# Editing a minibinder against an Actinomycetota oxidoreductase

A tryptophan sits on one of the loops lining the binding site of this target, an oxidoreductase from Actinomycetota. Its broad ring lies near a glycine-rich stretch, and a 64-residue helical minibinder rests against both. All structures and outcomes here are computed, and none has been measured.

Target sequence: MSRPVAIVLGAGMGGRAVARALGADHLVIVVDRRVDLAKAAADVVGGEAAMVDLLDIDDVMRFRDDVLARHGRIDAVVHLVGGWQGSKTVDVGALDAWDSIAPGVFVTVRTTTVAFRDALIASGGSYIMVSSTAAAKPTAGNVAYATAKAAAETWVGGLAHSFKDTSARAVVVAVKALVDADMRAAQPDQAFPGYTDTSDLAASIHGIVGGDTANGARRDLTEA

Starting binder: ELTDEQKELMEKLEKFIENIDDDEKMYDIATDLDLEESERLAESGTEQLKKYFYIYYNIMYFDE

Computed backbone of the complex, before any changes:
Amino acid sequence: MSRPVAIVLGAGMGGRAVARALGADHLVIVVDRRVDLAKAAADVVGGEAAMVDLLDIDDVMRFRDDVLARHGRIDAVVHLVGGWQGSKTVDVGALDAWDSIAPGVFVTVRTTTVAFRDALIASGGSYIMVSSTAAAKPTAGNVAYATAKAAAETWVGGLAHSFKDTSARAVVVAVKALVDADMRAAQPDQAFPGYTDTSDLAASIHGIVGGDTANGARRDLTEA
Amino acid sequence: ELTDEQKELMEKLEKFIENIDDDEKMYDIATDLDLEESERLAESGTEQLKKYFYIYYNIMYFDE
């Protein structure tokens, strides 16, 4: 039987942790425009790296087709692509912040949900978006970021609705922010309250991929 | 020894780390930090300044 295939979009600290966890029982393909980071994350688990313009639907569809041609299946897509820019308040700086971050935070969710939908239906697989608690609790300074995340979550909800009567799942996982062992060692007196350890994020996502979560669910990891 | 610019960055990053439990304060402080400038200043700074920048970067740009 062919090994299940997981696509990890983003090779930042969250993406690396997720790739490591999924690599135990999946062929992992790490996608990042910083190809050296994607390759480093993939090499840890004997996976593959790819550079894909996630803003370009045709490039994402070509990537999907290549994966299906070479591996015959796609069982999980984990979206860990984002960015951040703030503003002083709800002012023209917020308009600039939106223009800067909406491509990475929101458009990449649109293209990848569209491109991978049918492959995930075929496998009974999972689309997982990592979001922020800011989507539900905006501030004046993060309004562009919070709006982009909220828009992306709503789009994923549309994907979840399209999965009705299938075995596929679309799930939103929300964090305040991430922390790892190196950050804790660097600030041993800081409790990092409400923060999610990258190992806990990775374990939660591994469980979702394994089928422990209903289609359309939103898991807020700040709620114990 | 840190330059005046690096000392100013260190103070801002210290304030950021002290306020990571308060979303409004955290985001407000982060808006006053320019990522490229802060990275440049931290790279030529002390190990302590580099560690503070590392924490700030990973908190604000965890999905970069």

The binder's second and fourth helices meet the tryptophan, target W84. The fourth also lies against the target helix bearing M183, and the binder's tail reaches toward target G82 and K149. Edits always refer to binder residues, and each variant is built on the best design so far.

## 1. D63Y

Following D63Y, the complex is predicted to be less stable. In the binder's tail, D63 forms a salt bridge with target K149 and hydrogen bonds to the backbone at G82 and G83. Tyrosine packs against target L80, V130 and K149 and bonds to the S131 backbone, but gives up those original polar links. A small carboxylate probably suits this lysine and exposed backbone better than a bulky neutral ring. The starting design stays.

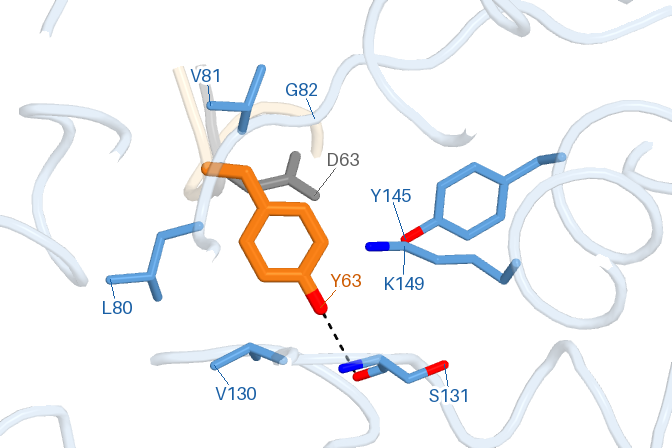
D63Y near target G82, V130, S131 and K149, with the old side chain gray, the new one orange and target residues blue. Throughout, dashed lines are the polar contacts of just the one model drawn; the text counts only contacts that most of the models share.

## 2. E64R

The binder bearing E64R is predicted to engage the target less tightly than the starting design does. The terminal E64 lies against target G83 and hydrogen bonds to R34 through the backbone. With arginine the binder adopts a different pose, in which this residue meets target W84 and the L178 backbone. The loss may reflect that rearrangement more than any single contact, and the edit is dropped.

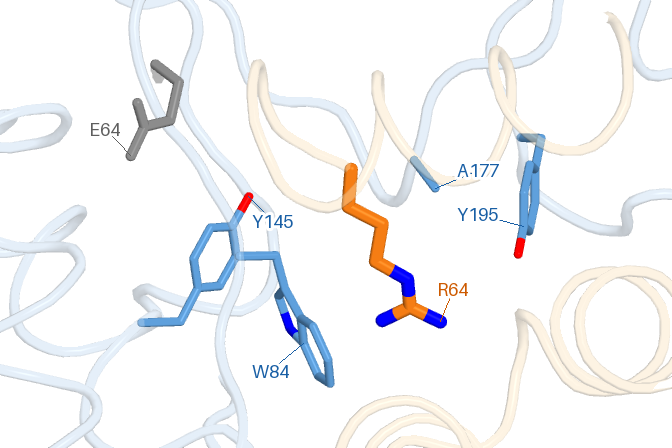
E64R near target W84, Y145, A177 and Y195, with the old binder laid onto the new pose.

## 3. Y52Q

Y52Q is roughly binding-neutral in the model. Y52, on the fourth helix, only grazes target Q187. Glutamine adds a hydrogen bond to it, while binder Y54 loses its packing against target D182. A bond at the rim may earn little because water competes for both partners. Y52 stays.

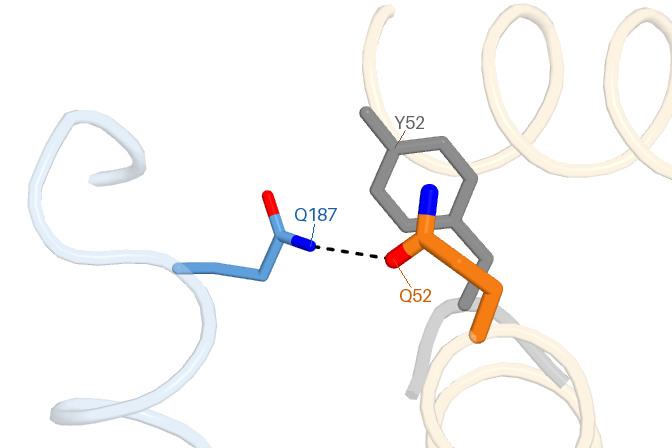
Y52Q beside target Q187.

## 4. K51F

The K51F variant is predicted to bind about as well as the starting design. K51, also on the fourth helix, has no lasting contact with the target. Phenylalanine reaches target A186, but an alanine presumably offers too little surface to matter here. The edit is not kept.

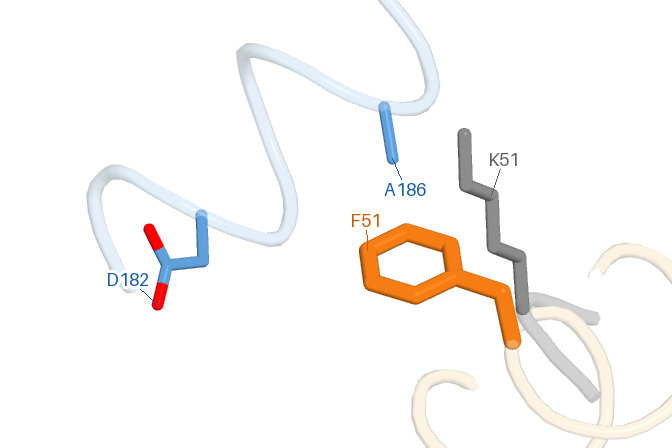
K51F near target D182 and A186.

## 5. Y27E

Following Y27E, the modelled complex is more stable. Y27, on the second helix, packs against target W84 and N142. Glutamate keeps that packing and adds hydrogen bonds to target T139 and N142, whose hydroxyl and amide are natural partners for a carboxylate. These plausibly outweigh the loss of the backbone bond between binder I20 and target K176. This becomes the best design so far.

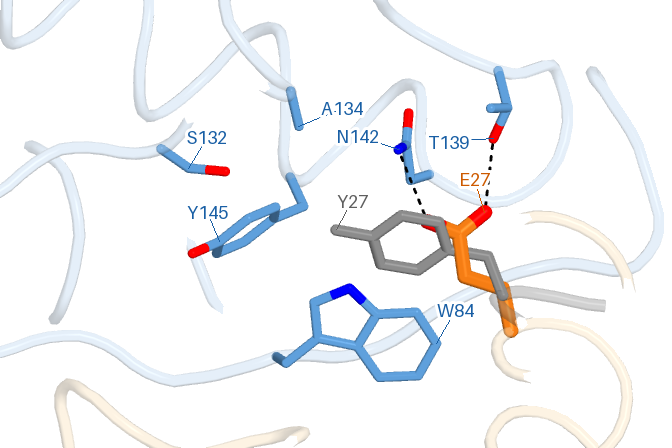
Y27E among target W84, T139 and N142.

## 6. D23W, I59Y and Y61V

With D23W, I59Y and Y61V, the binder is predicted to engage the target far less tightly than the best design so far does. On the second helix, W23 trades a salt bridge with target K176 for packing on K176 and A177. On the fourth, Y59 leaves target M183 and Y195 for W84 and A177. In the tail, V61 loses the tyrosine's contact with W84.

The pose shifts, and binder E27 loses its hydrogen bonds. This variant alone cannot apportion the blame, and none of its edits is kept.

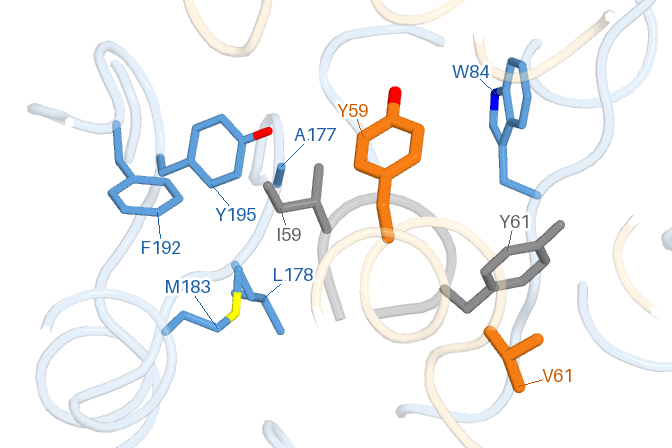
I59Y and Y61V near target W84, A177, M183 and Y195.

## 7. I59Y

I59Y alone is a large predicted loss for binding. Isoleucine fits against target M183 and Y195, whereas the tyrosine variant cannot be placed on the target with confidence. The ring is probably too large for this space, and it could by itself account for the previous result. I59 stays.

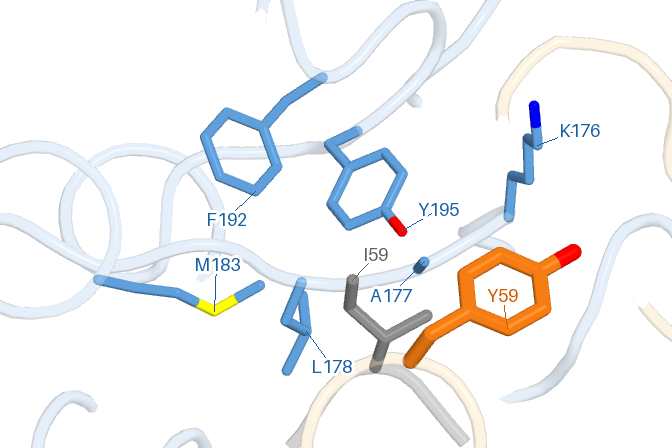
I59Y with target L178, M183, F192 and Y195.

## 8. Y52L

The Y52L variant is expected to bind about as well as the best design so far. Like tyrosine, leucine merely brushes target Q187. Aromatic, polar and aliphatic side chains fare alike here, suggesting that the position contributes little. The edit is set aside.

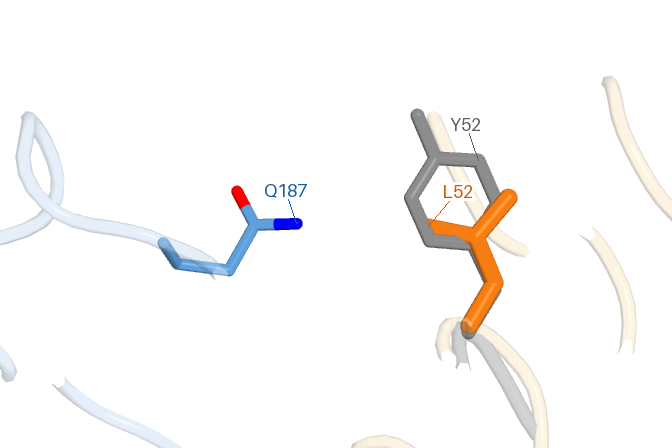
Y52L next to target Q187.

## 9. N58M, M60W and D63Y

Following N58M, M60W and D63Y, the computed complex is much less stable. The fourth-helix edits keep their target partners: M13 and M183 for position 58, and W84 for position 60. Y63 again gives up the salt bridge with target K149 and the bonds to G82 and G83, this time also losing one to Y145.

D63Y is a likely contributor, given variant 1, but the added bulk at 58 and 60 is never tested separately. All three edits are dropped.

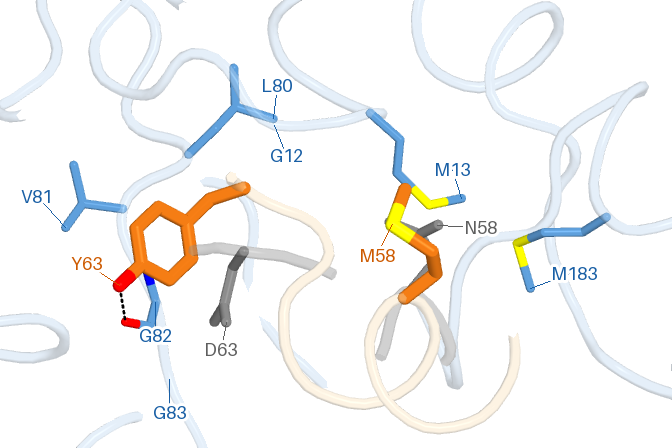
D63Y and N58M around target G12, M13, G82, G83 and M183.

## 10. E27Y, T31A and Y54F

The binder bearing E27Y, T31A and Y54F is predicted to engage the target more tightly than the best design so far does. Restoring Y27 keeps the packing on target W84 and N142 but removes glutamate's hydrogen bonds. A31, on the second helix, sits against target G86 and S87 as threonine did. F54, on the fourth, gives up a hydrogen bond to target D180 and extends its packing from M183 to D182 and A186. Binder I20 regains its backbone bond to target K176.

Closer nonpolar packing may explain the gain, though no edit can be credited alone. All three are carried forward.

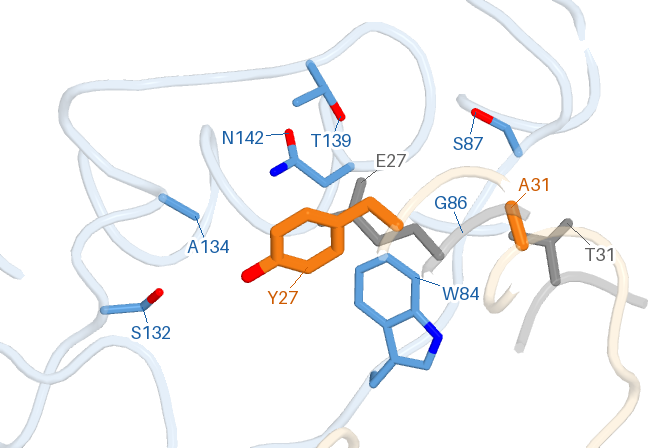
E27Y and T31A by target W84, G86, S87, T139 and N142.

## 11. Y57F

Y57F is predicted to be about neutral for binding. On the fourth helix, Y57 makes only glancing contact with target R34, and phenylalanine makes none that persists. The hydroxyl seems dispensable, but removing it brings no gain, so Y57 stays.

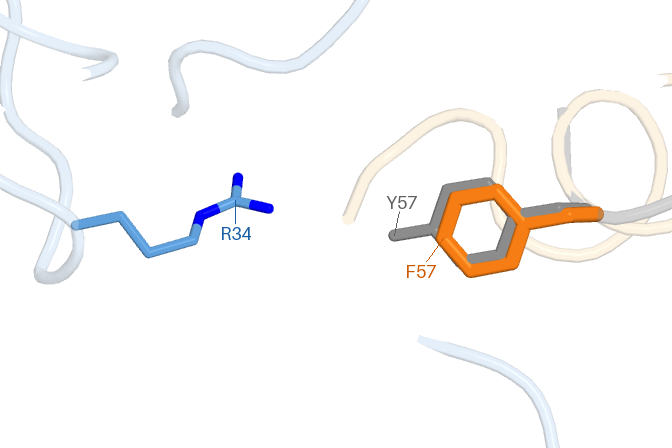
Y57F near target R34.

## 12. I59T

The I59T variant binds the target better in the model. By now I59 packs only against target Y195. Threonine, also branched but smaller, keeps that contact and adds a hydrogen bond to Y195, while binder I20 loses its own backbone bond to that residue and gains packing on target P193. Together with I59Y, this suggests a tight space that rewards a compact polar side chain. T59 joins the best design so far.

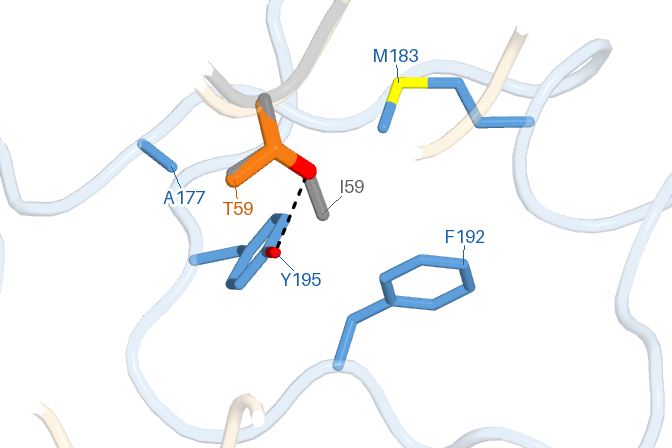
I59T among target A177, M183, F192 and Y195.

## 13. Y27D, S38A and F62P

Following Y27D, S38A and F62P, the complex is predicted to be far less stable. D27 hydrogen bonds to target T139 and N142, as glutamate did, but loses tyrosine's packing on A134 and N142. Position 38, on the third helix, stays clear of the target. In the tail, F62 covers target V175, A177 and L178, whereas proline leaves them for M13.

Uncovering that hydrophobic patch is a plausible cause, although F62P is not tested alone. The edits are discarded.

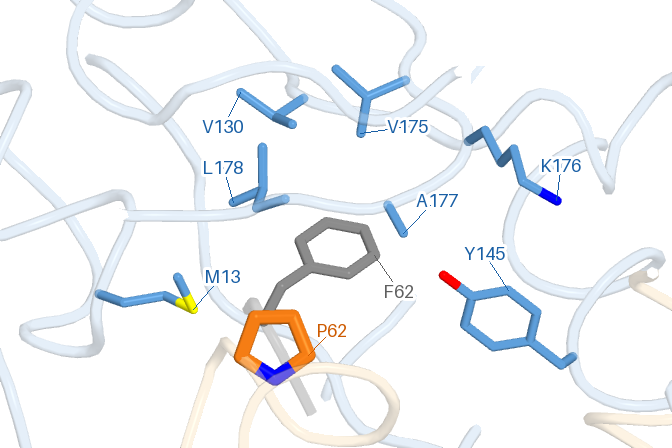
F62P near target M13, V175, A177 and L178.

## 14. Y61F

With Y61F, the binder is expected to engage the target about as tightly as the best design so far does. Y61 packs on target W84 and hydrogen bonds to its backbone. Phenylalanine keeps only the packing, so the ring appears to matter more than the hydroxyl. Y61 is retained.

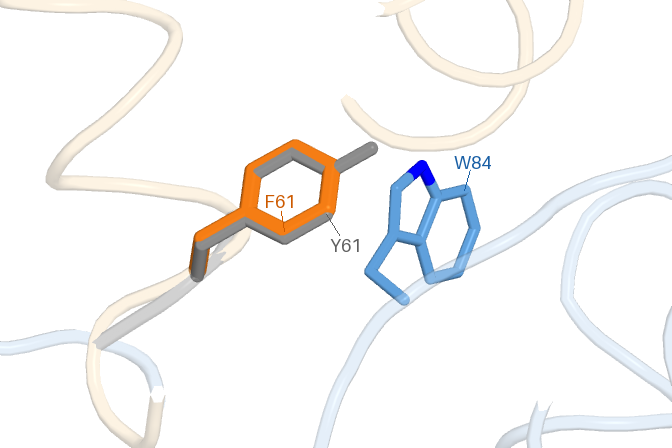
Y61F against target W84.

## 15. E64R

On this background, E64R is about binding-neutral by prediction. E64 now has a salt bridge with target R33 and backbone bonds to G12 and R34. Arginine loses these and puts a positive charge near R33, while binder F62 gains contact with target M13. The contacts do not explain why this costs so little, and the contrast with variant 2 suggests that the effect depends on the surrounding design. E64 stays.

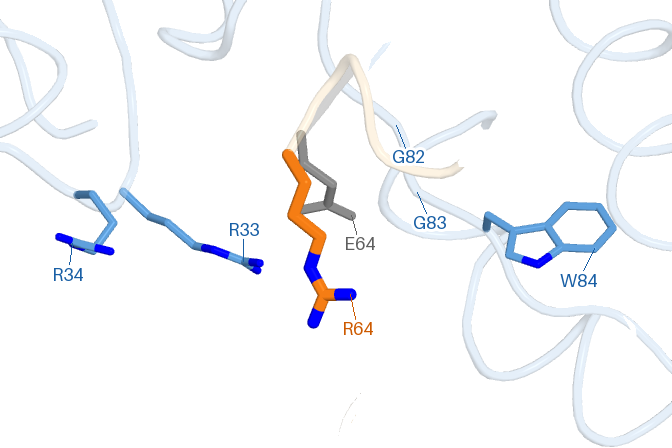
E64R near target R33, R34 and G83.

## 16. I17L

The I17L variant is predicted to bind about as well as the best design so far. On the first helix, leucine loses isoleucine's packing against target Q187 but keeps the backbone hydrogen bond to Q190, which needs no particular side chain. The edit is not kept.

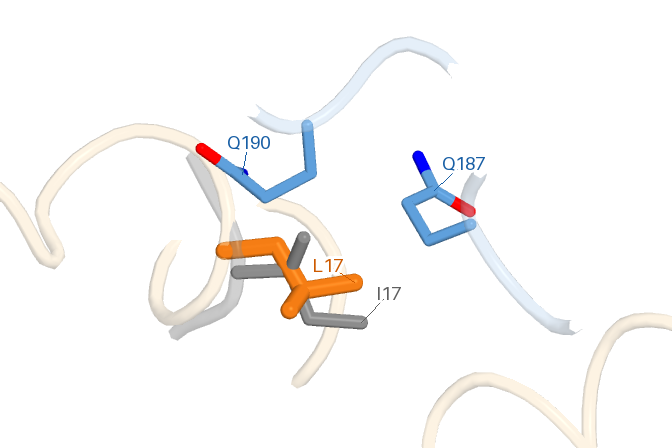
I17L beside target Q187 and Q190.

## The resulting design

The best design overall is variant 12, which differs from the start by T31A, Y54F and I59T. It is predicted to bind far better than the starting design, with a confidently modelled interface.

Final binder: ELTDEQKELMEKLEKFIENIDDDEKMYDIAADLDLEESERLAESGTEQLKKYFFIYYNTMYFDE

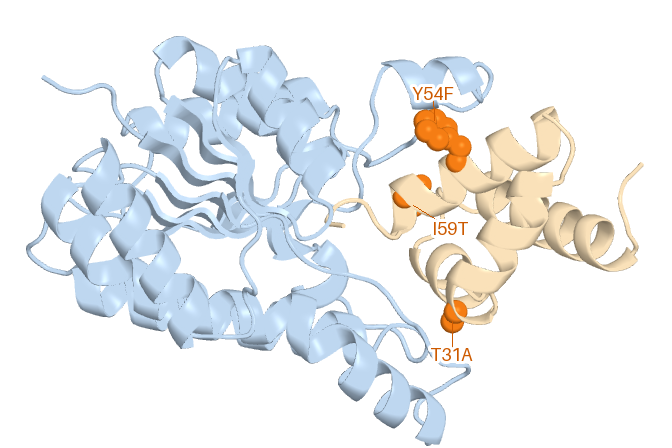
The whole final complex, with the target pale blue, the binder pale orange and side chains that differ from the start as orange spheres.

## What this target wants

The predictions favor a binder that surrounds target W84, here with Y27, A30, M60 and Y61, and anchors its tail with an aspartate at 63 facing target K149 and the G82–G83 backbone. They favor a compact hydrogen-bonding residue at 59 against target Y195. With less direct evidence, they also support a large hydrophobic residue at 62 over target V175, A177 and L178, and the combination of A31 against the G86 loop with F54 on the M183 helix.

Position 27 accommodates tyrosine or glutamate, depending on the rest of the design. The edits tried at 17, 51, 52 and 57 make little predicted difference. The predictions argue against tyrosine at 59 or 63, offer no reason for arginine at 64, and suggest caution with proline at 62.